User: The target is tRNA threonylcarbamoyladenosine biosynthesis protein TsaE from Pirellulaceae.

Target sequence: MTTLTLSNIDLARLDKLASAIVAGFPSRAVIGLVGTLGAGKTTFTQALAAAMGIDPEDVTSPTFTLLSSYAARLPSGEIQLHHLDAYRIGDEDEFLELGVEELFEAPRSWTLIEWADRVESVLPTETLWITMEVDPAGGESPARIVTFASEDAVWRPALESLRRDAQSWGAVVR

Starting nanobody, numbered sequentially: QVQLVESGGGLVQVGGSLRLSCVVSGSISRLQPIGWYRQAPGKRREMVADIRPLNYLNYAGSVKGRFTISRDNAKKTSYLQMNNVKPEDTGVYYCRLAARYDYWGQGTQVTVSS

Structure prediction before any mutation:
Amino acid sequence: MTTLTLSNIDLARLDKLASAIVAGFPSRAVIGLVGTLGAGKTTFTQALAAAMGIDPEDVTSPTFTLLSSYAARLPSGEIQLHHLDAYRIGDEDEFLELGVEELFEAPRSWTLIEWADRVESVLPTETLWITMEVDPAGGESPARIVTFASEDAVWRPALESLRRDAQSWGAVVR
Amino acid sequence: QVQLVESGGGLVQVGGSLRLSCVVSGSISRLQPIGWYRQAPGKRREMVADIRPLNYLNYAGSVKGRFTISRDNAKKTSYLQMNNVKPEDTGVYYCRLAARYDYWGQGTQVTVSS
Repeated sequence: MTTLTLSNIDLARLDKLASAIVAGFPSRAVIGLVGTLGAGKTTFTQALAAAMGIDPEDVTSPTFTLLSSYAARLPSGEIQLHHLDAYRIGDEDEFLELGVEELFEAPRSWTLIEWADRVESVLPTETLWITMEVDPAGGESPARIVTFASEDAVWRPALESLRRDAQSWGAVVR
Repeated sequence: QVQLVESGGGLVQVGGSLRLSCVVSGSISRLQPIGWYRQAPGKRREMVADIRPLNYLNYAGSVKGRFTISRDNAKKTSYLQMNNVKPEDTGVYYCRLAARYDYWGQGTQVTVSS
């Protein structure tokens, strides 16, 4: 298990986090995004989209459409960003019927899944899990806590690089 | 109508043990993320332990090695085993389930006495 926890993530640091992720993550990724309503999952996705050259106003949670896809850019070149929302999925079979397994294996693609804990059993072991939380001790509009975890050690170099970057922004790192 | 009910709090001597339970009722298919927070008088509520995706167990540094979180999905219950308790562990302990909304229990008091 490889883990990283970043605290004190305000809006400015969220943009820095998105930029560091786009700069340092591989061109093929499956990312599970977990958090309650209002935790900032869509705001974070919009920050990633902006860092990848997508107009963030075009990115909304695909709660009813289930899947939206975008042409995106990493430093290594063009990729596809597939944005899914598993909140309304009735079971894992319904999720698989979206053709997601082909997305997981597609080169030069990111598959970003909101409410991914609802479909955990069908996600690949190399999935990177990102949990977003509002600091429960904070007041109105508090900073966020962002936790990264994966069973697959493939993420260790990317998360160690992110740890070093986050320290320079004034984020609290564990 | 999700409800979280904590039990098992009370008075415990320094160095002693206590086991907290949180029973979840209502229409919930997964107890994840689920965990425990605490609040001492005049202090901010702080995370104690939680269970995250991949059954990853996360602990506050102040309780690591002394407390153990667990979950029984069949009983829809989370447990916090508190061993070798210290005066600093005194406070109200809250169960939290982070589903569509954050659900919180009413809390159970733990008081550590010398």

Advisor: All structures and binding effects here come from computation rather than measurement.

User: The starting nanobody has no reliable pose, so its contacts are unknown. Would P33E/L54E/A99I, spanning all three CDRs, strengthen its grip?

Advisor: No, the predicted grip weakens. The variant also lacks a reliable pose, leaving the cause unclear.

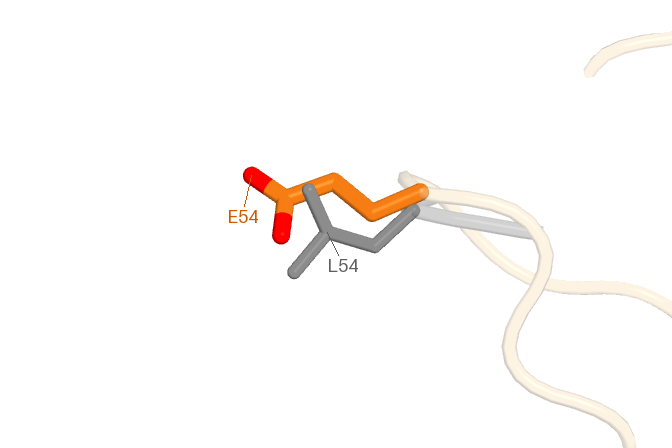
L54E is overlaid with no target residue nearby, in close-up colours of gray for old, orange for new and blue for target. Here and below, any dashes link polar atoms that lie close in one sampled model; the discussion ignores those that don't recur across predictions.

User: Evaluate A99S alone in CDR3: better, worse or equivalent?

Advisor: A worse binder, by prediction. There are still no trustworthy contacts to explain it.

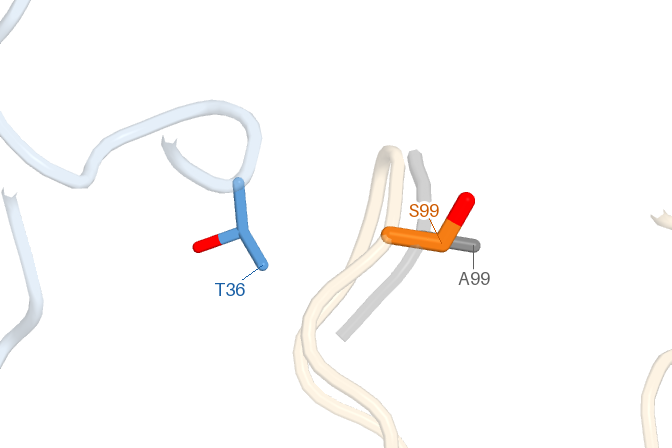
A99S is shown with target Thr36.

User: Rank P53R, in CDR2, against the start.

Advisor: The start is predicted to bind more strongly. Neither docks convincingly, so the reason is unknown.

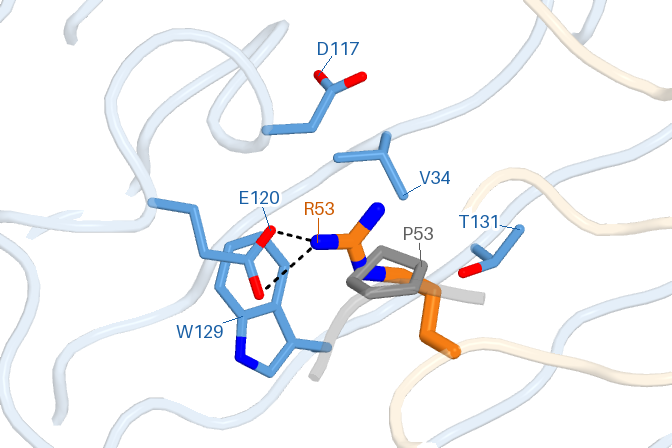
P53R is shown with target Asp117, Glu120 and Trp129.

User: Label R30V, in CDR1, as gain, loss or neutral.

Advisor: A large predicted gain, making this the current lead. A credible pose appears, though Val30 only grazes target Glu120, which hardly explains the improvement.

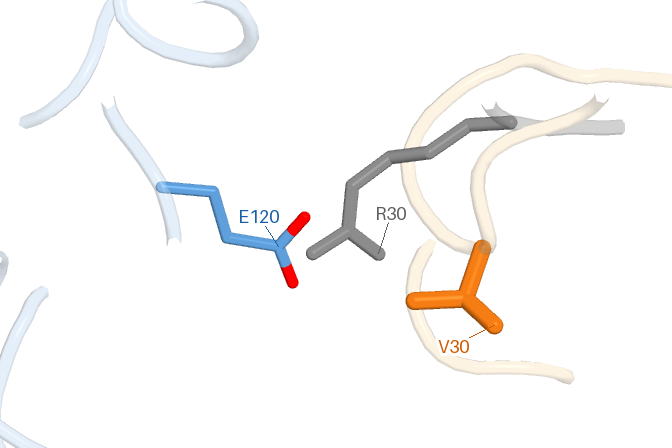
R30V is overlaid beside target Glu120.

User: Binder Leu54 rests on target Met1, Ala149 and Ser150. Arg100 shares a backbone hydrogen bond with target Leu37 and lies against it, Tyr87 and Trp115, while Asp102 brushes target Thr36. Would L54S/R100G/D102F tighten binding?

Advisor: No, predicted binding is far weaker, with no dependable pose. Shrinking two packing side chains may be responsible.

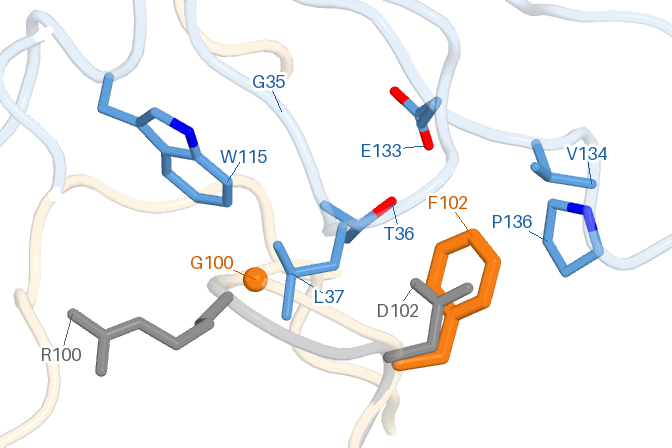
R100G/D102F is overlaid near target Thr36, Leu37 and Trp115.

User: Binder Leu31 sits against target Asp117, Glu120 and Trp129. How does L31M/L54I/D102S fare?

Advisor: It is modelled as a far worse binder and loses its defined pose. Both leucine replacements stay hydrophobic, so shape may matter, but no single mutation can be blamed.

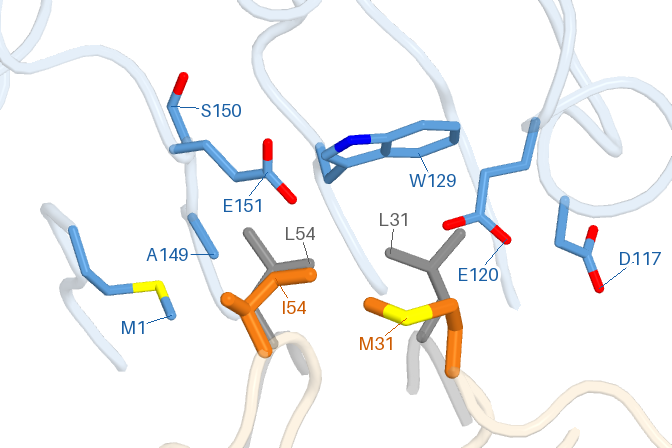
L31M/L54I is overlaid near target Asp117, Trp129 and Ala149.

User: Gln32 in CDR1 just reaches target Asp117. Which binds more strongly, Q32H or the current lead?

Advisor: The variant, by prediction, and it is carried forward. His32 hydrogen-bonds to Asp117, and binder Arg96 gains a hydrogen bond to the backbone of target Val134. The rigid ring probably presents its donor to the carboxylate better than flexible glutamine does.

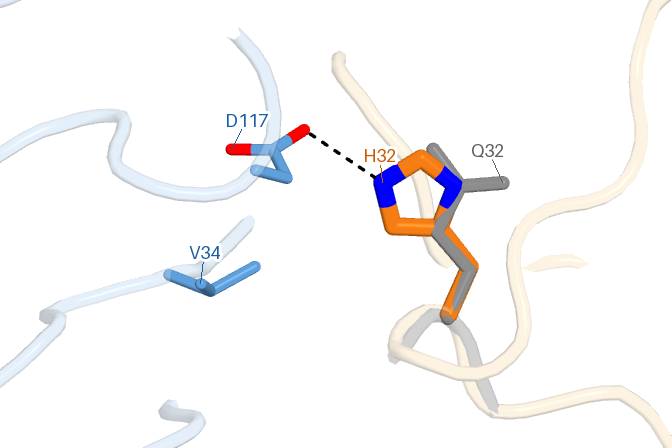
Q32H is shown with target Val34 and Asp117.

User: Binder Pro53 lies on target Thr131 and Thr147, and Arg100 now sits near the like-charged target Arg118. Is L31I/P53V/R100F a gain, a loss or neutral?

Advisor: A large predicted loss, with uncertain docking. Any benefit from removing the repulsion may be outweighed by reshaping CDR1 and CDR2.

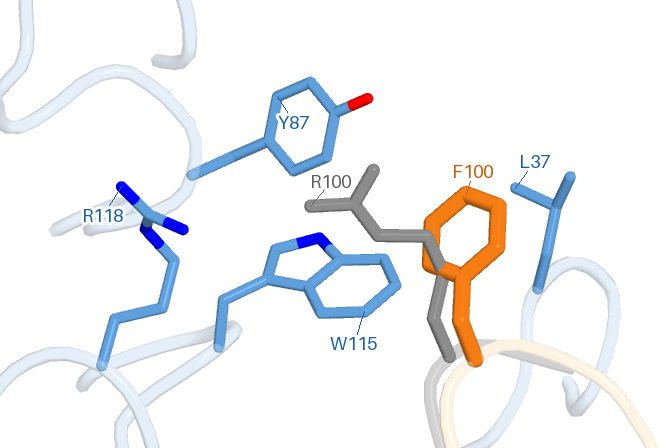
R100F is shown with target Leu37, Tyr87, Trp115 and Arg118.

User: In the current lead, binder Leu54 touches target Ala149 and Ser150. Would L54K strengthen the grip?

Advisor: No, the predicted grip is much weaker, although Lys54 forms salt bridges with target Glu120 and Glu151 and touches Met1 and Trp129. Those pairings may not repay the loss of leucine's compact fit.

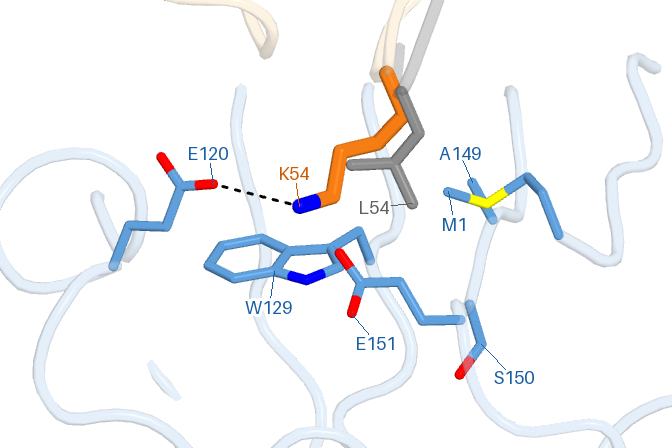
L54K is shown with target Glu120, Trp129 and Glu151.

User: Evaluate P53L, replacing the proline that rests on target Thr131 and Thr147.

Advisor: A far worse binder in the prediction. Leu53 adds target Trp129 and Ala149, and binder Asn58 hydrogen-bonds to target Arg174. However, binder Arg52 and Arg96 lose their hydrogen bonds to target Thr147 and Val134, respectively, suggesting that the nanobody shifts.

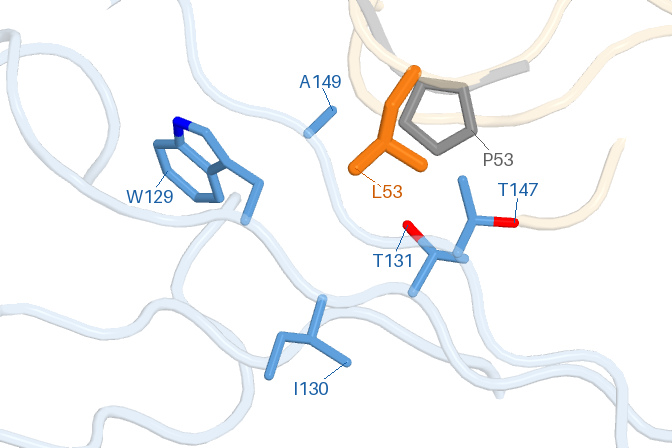
P53L is shown with target Trp129, Thr131, Thr147 and Ala149.

User: How does L54M, at the spot facing target Ala149 and Ser150, rank against the current lead?

Advisor: The current lead is predicted to be far stronger. Met54 keeps Ala149 and reaches target Met1, Trp129 and Glu151, but binder Arg52 loses its bond to target Thr147. Like lysine, methionine may be too long here.

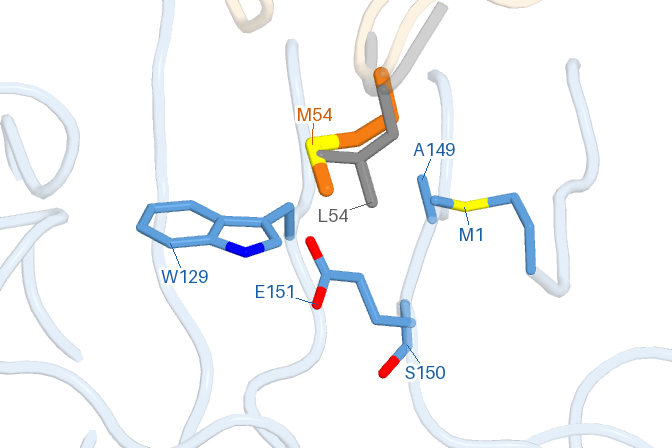
L54M is shown with target Met1, Trp129, Ala149 and Glu151.

User: Label P53N, which puts a polar side chain by target Thr131 and Thr147.

Advisor: A large computed loss, leaving no reliable pose. Since arginine and leucine also did worse, proline's ring probably helps hold CDR2 in shape.

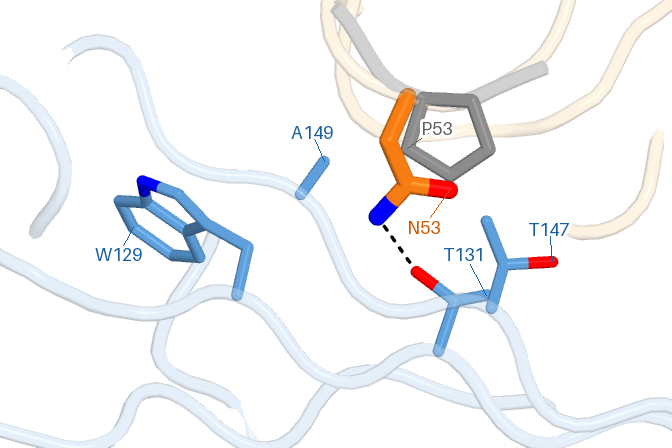
P53N is shown with target Thr131 and Thr147.

User: Binder Val30 grazes target Glu120, Leu31 touches Asp117, Glu120 and Trp129, and Arg100 contacts Leu37, Tyr87 and Trp115 near Arg118. Would V30R/L31V/R100Y improve binding?

Advisor: Yes, predicted binding strengthens, and this becomes the current lead. The restored Arg30 forms salt bridges with target Glu120 and Glu151, while Val31 keeps Asp117 and Trp129. Tyr100 retains the backbone bond and packing with Leu37, plus Trp115, without the charge conflict.

Better charge matching is plausible, but the mutations share the credit. Arg30 was also in the start, so its value seems to depend on context.

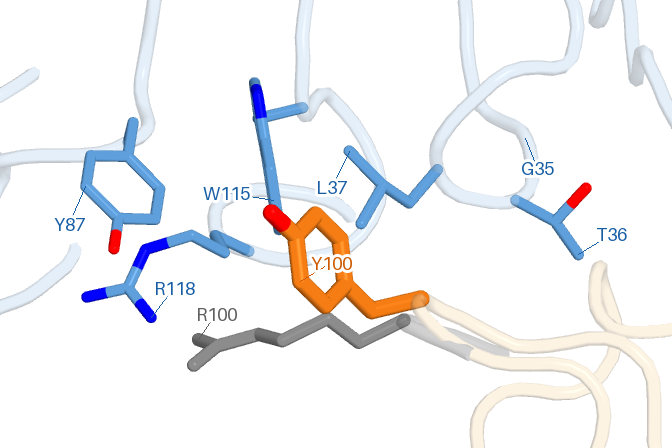
R100Y is shown with target Leu37, Trp115 and Arg118.

User: Binder Val31 nestles against target Asp117 and Trp129. Is V31W better, worse or equivalent?

Advisor: Far worse, as modelled. Trp31 hydrogen-bonds to target Glu120 and, through a backbone interaction, Thr131, and it still touches Trp129. Yet binder Leu54 comes off target Trp129 and Tyr100 stops packing against target Leu37. The bulky ring probably displaces the other loops.

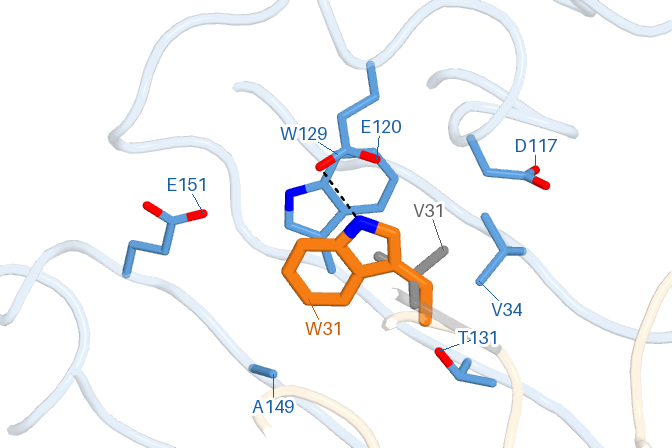
V31W is shown with target Asp117, Glu120, Trp129 and Thr131.

User: Binder His32 bonds to target Asp117, Leu54 covers Trp129, Ala149 and Ser150, and Tyr100 meets Leu37 and Trp115. Rank H32Q/L54Q/Y100A against the current lead.

Advisor: The current lead binds far more strongly in the prediction, and the variant has no settled pose. It reverses the helpful histidine mutation and removes hydrophobic surface from two loops, any of which could contribute.

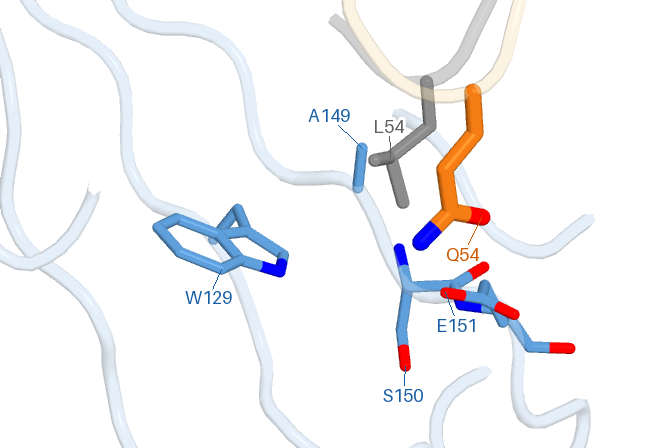
L54Q is overlaid near target Trp129, Ala149 and Ser150.

User: Binder Ser29 hydrogen-bonds to target Glu120, and Arg30 pairs with Glu120 and Glu151. How would you label S29A/R30H/Y100V?

Advisor: A large predicted loss, without a credible pose. Losing the hydroxyl, the positive charge and the aromatic ring together likely costs too much.

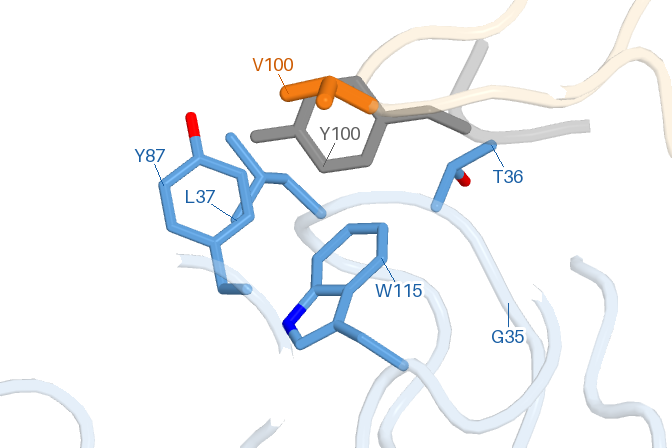
Y100V is shown with target Leu37, Tyr87 and Trp115.

User: Binder Ala99 makes a backbone-to-backbone hydrogen bond with target Thr36. Would A99N strengthen the grip?

Advisor: No, the computed grip weakens sharply and the pose becomes unreliable. Serine also did worse in the starting design, so this close approach may favor a small, nonpolar side chain.

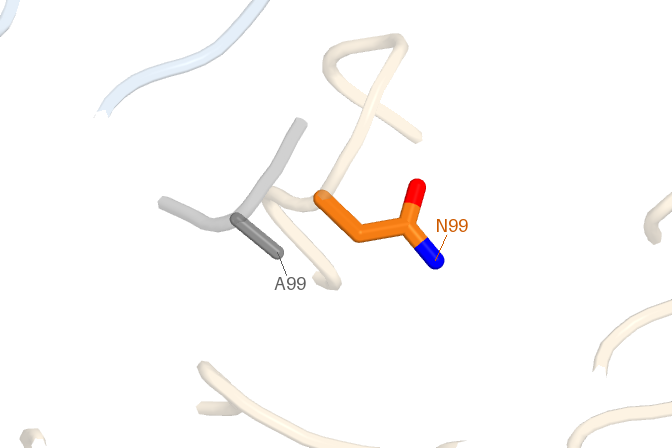
A99N is shown with no target residue close enough to draw.

User: Binder Pro33 lies on target Thr131 and Glu133, next to His32 and its bond to Asp117. Evaluate H32S/P33Y/Y100L.

Advisor: It is expected to be a far worse binder, with no clear pose. Serine may fall short of Asp117, Tyr33 may crowd the strand, or Leu100 may fit poorly, but this trial cannot separate them.

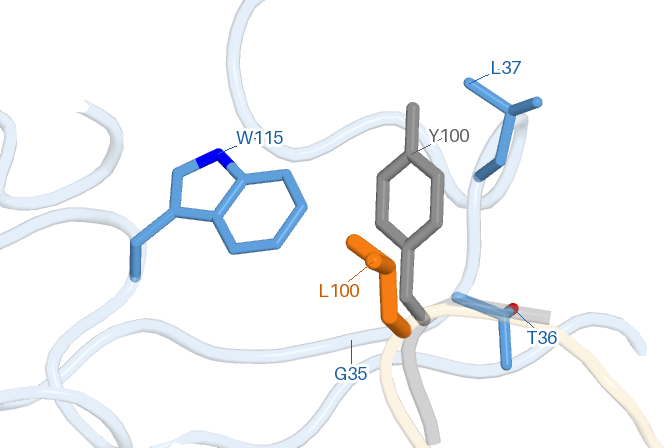
Y100L is overlaid near target Leu37 and Trp115.

User: Which design is best overall?

Advisor: The one carrying L31V/Q32H/R100Y, with position 30 back to arginine. It has a confidently modelled interface and is predicted to bind far better than the start.

Final sequence: QVQLVESGGGLVQVGGSLRLSCVVSGSISRVHPIGWYRQAPGKRREMVADIRPLNYLNYAGSVKGRFTISRDNAKKTSYLQMNNVKPEDTGVYYCRLAAYYDYWGQGTQVTVSS

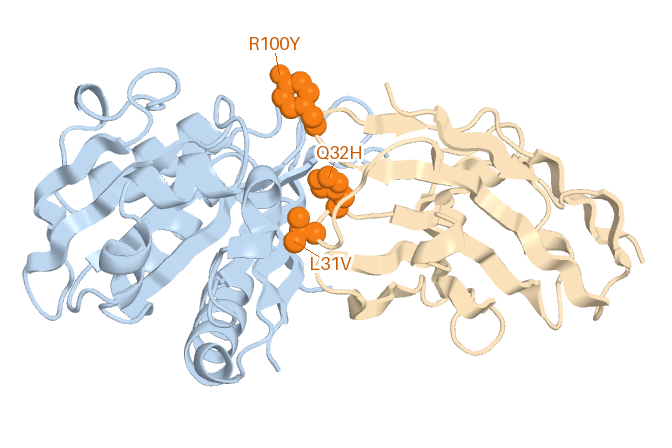
The final complex shows the target in pale blue, the binder in pale orange and the changed side chains as orange spheres.

User: What does this target want from a binder?

Advisor: The predictions favor hydrogen-bond donors and positive charge in CDR1, where Ser29, Arg30 and His32 face target Glu120, Glu151 and Asp117. Between them, a modest hydrophobic residue such as Val31 suits target Trp129.

Along the target's strands, they favor binder Pro53 on Thr131 and Thr147, and Leu54 on Trp129, Ala149 and Ser150. Binder Pro33, Arg52 and Arg96 meet target Glu133, the arginines through salt bridges, though none was tested alone.

In CDR3, small Ala99 and aromatic Tyr100 pair their backbones with target Thr36 and Leu37. Binder Tyr101 also covers Leu37, and framework Tyr37 and Trp104 rest on target Pro136.

The predictions argue against great bulk at binder position 31, replacing Pro53, long side chains at 54, polar ones at 99 and, more tentatively, positive charge at 100. Added contacts tend not to pay when they cost existing ones.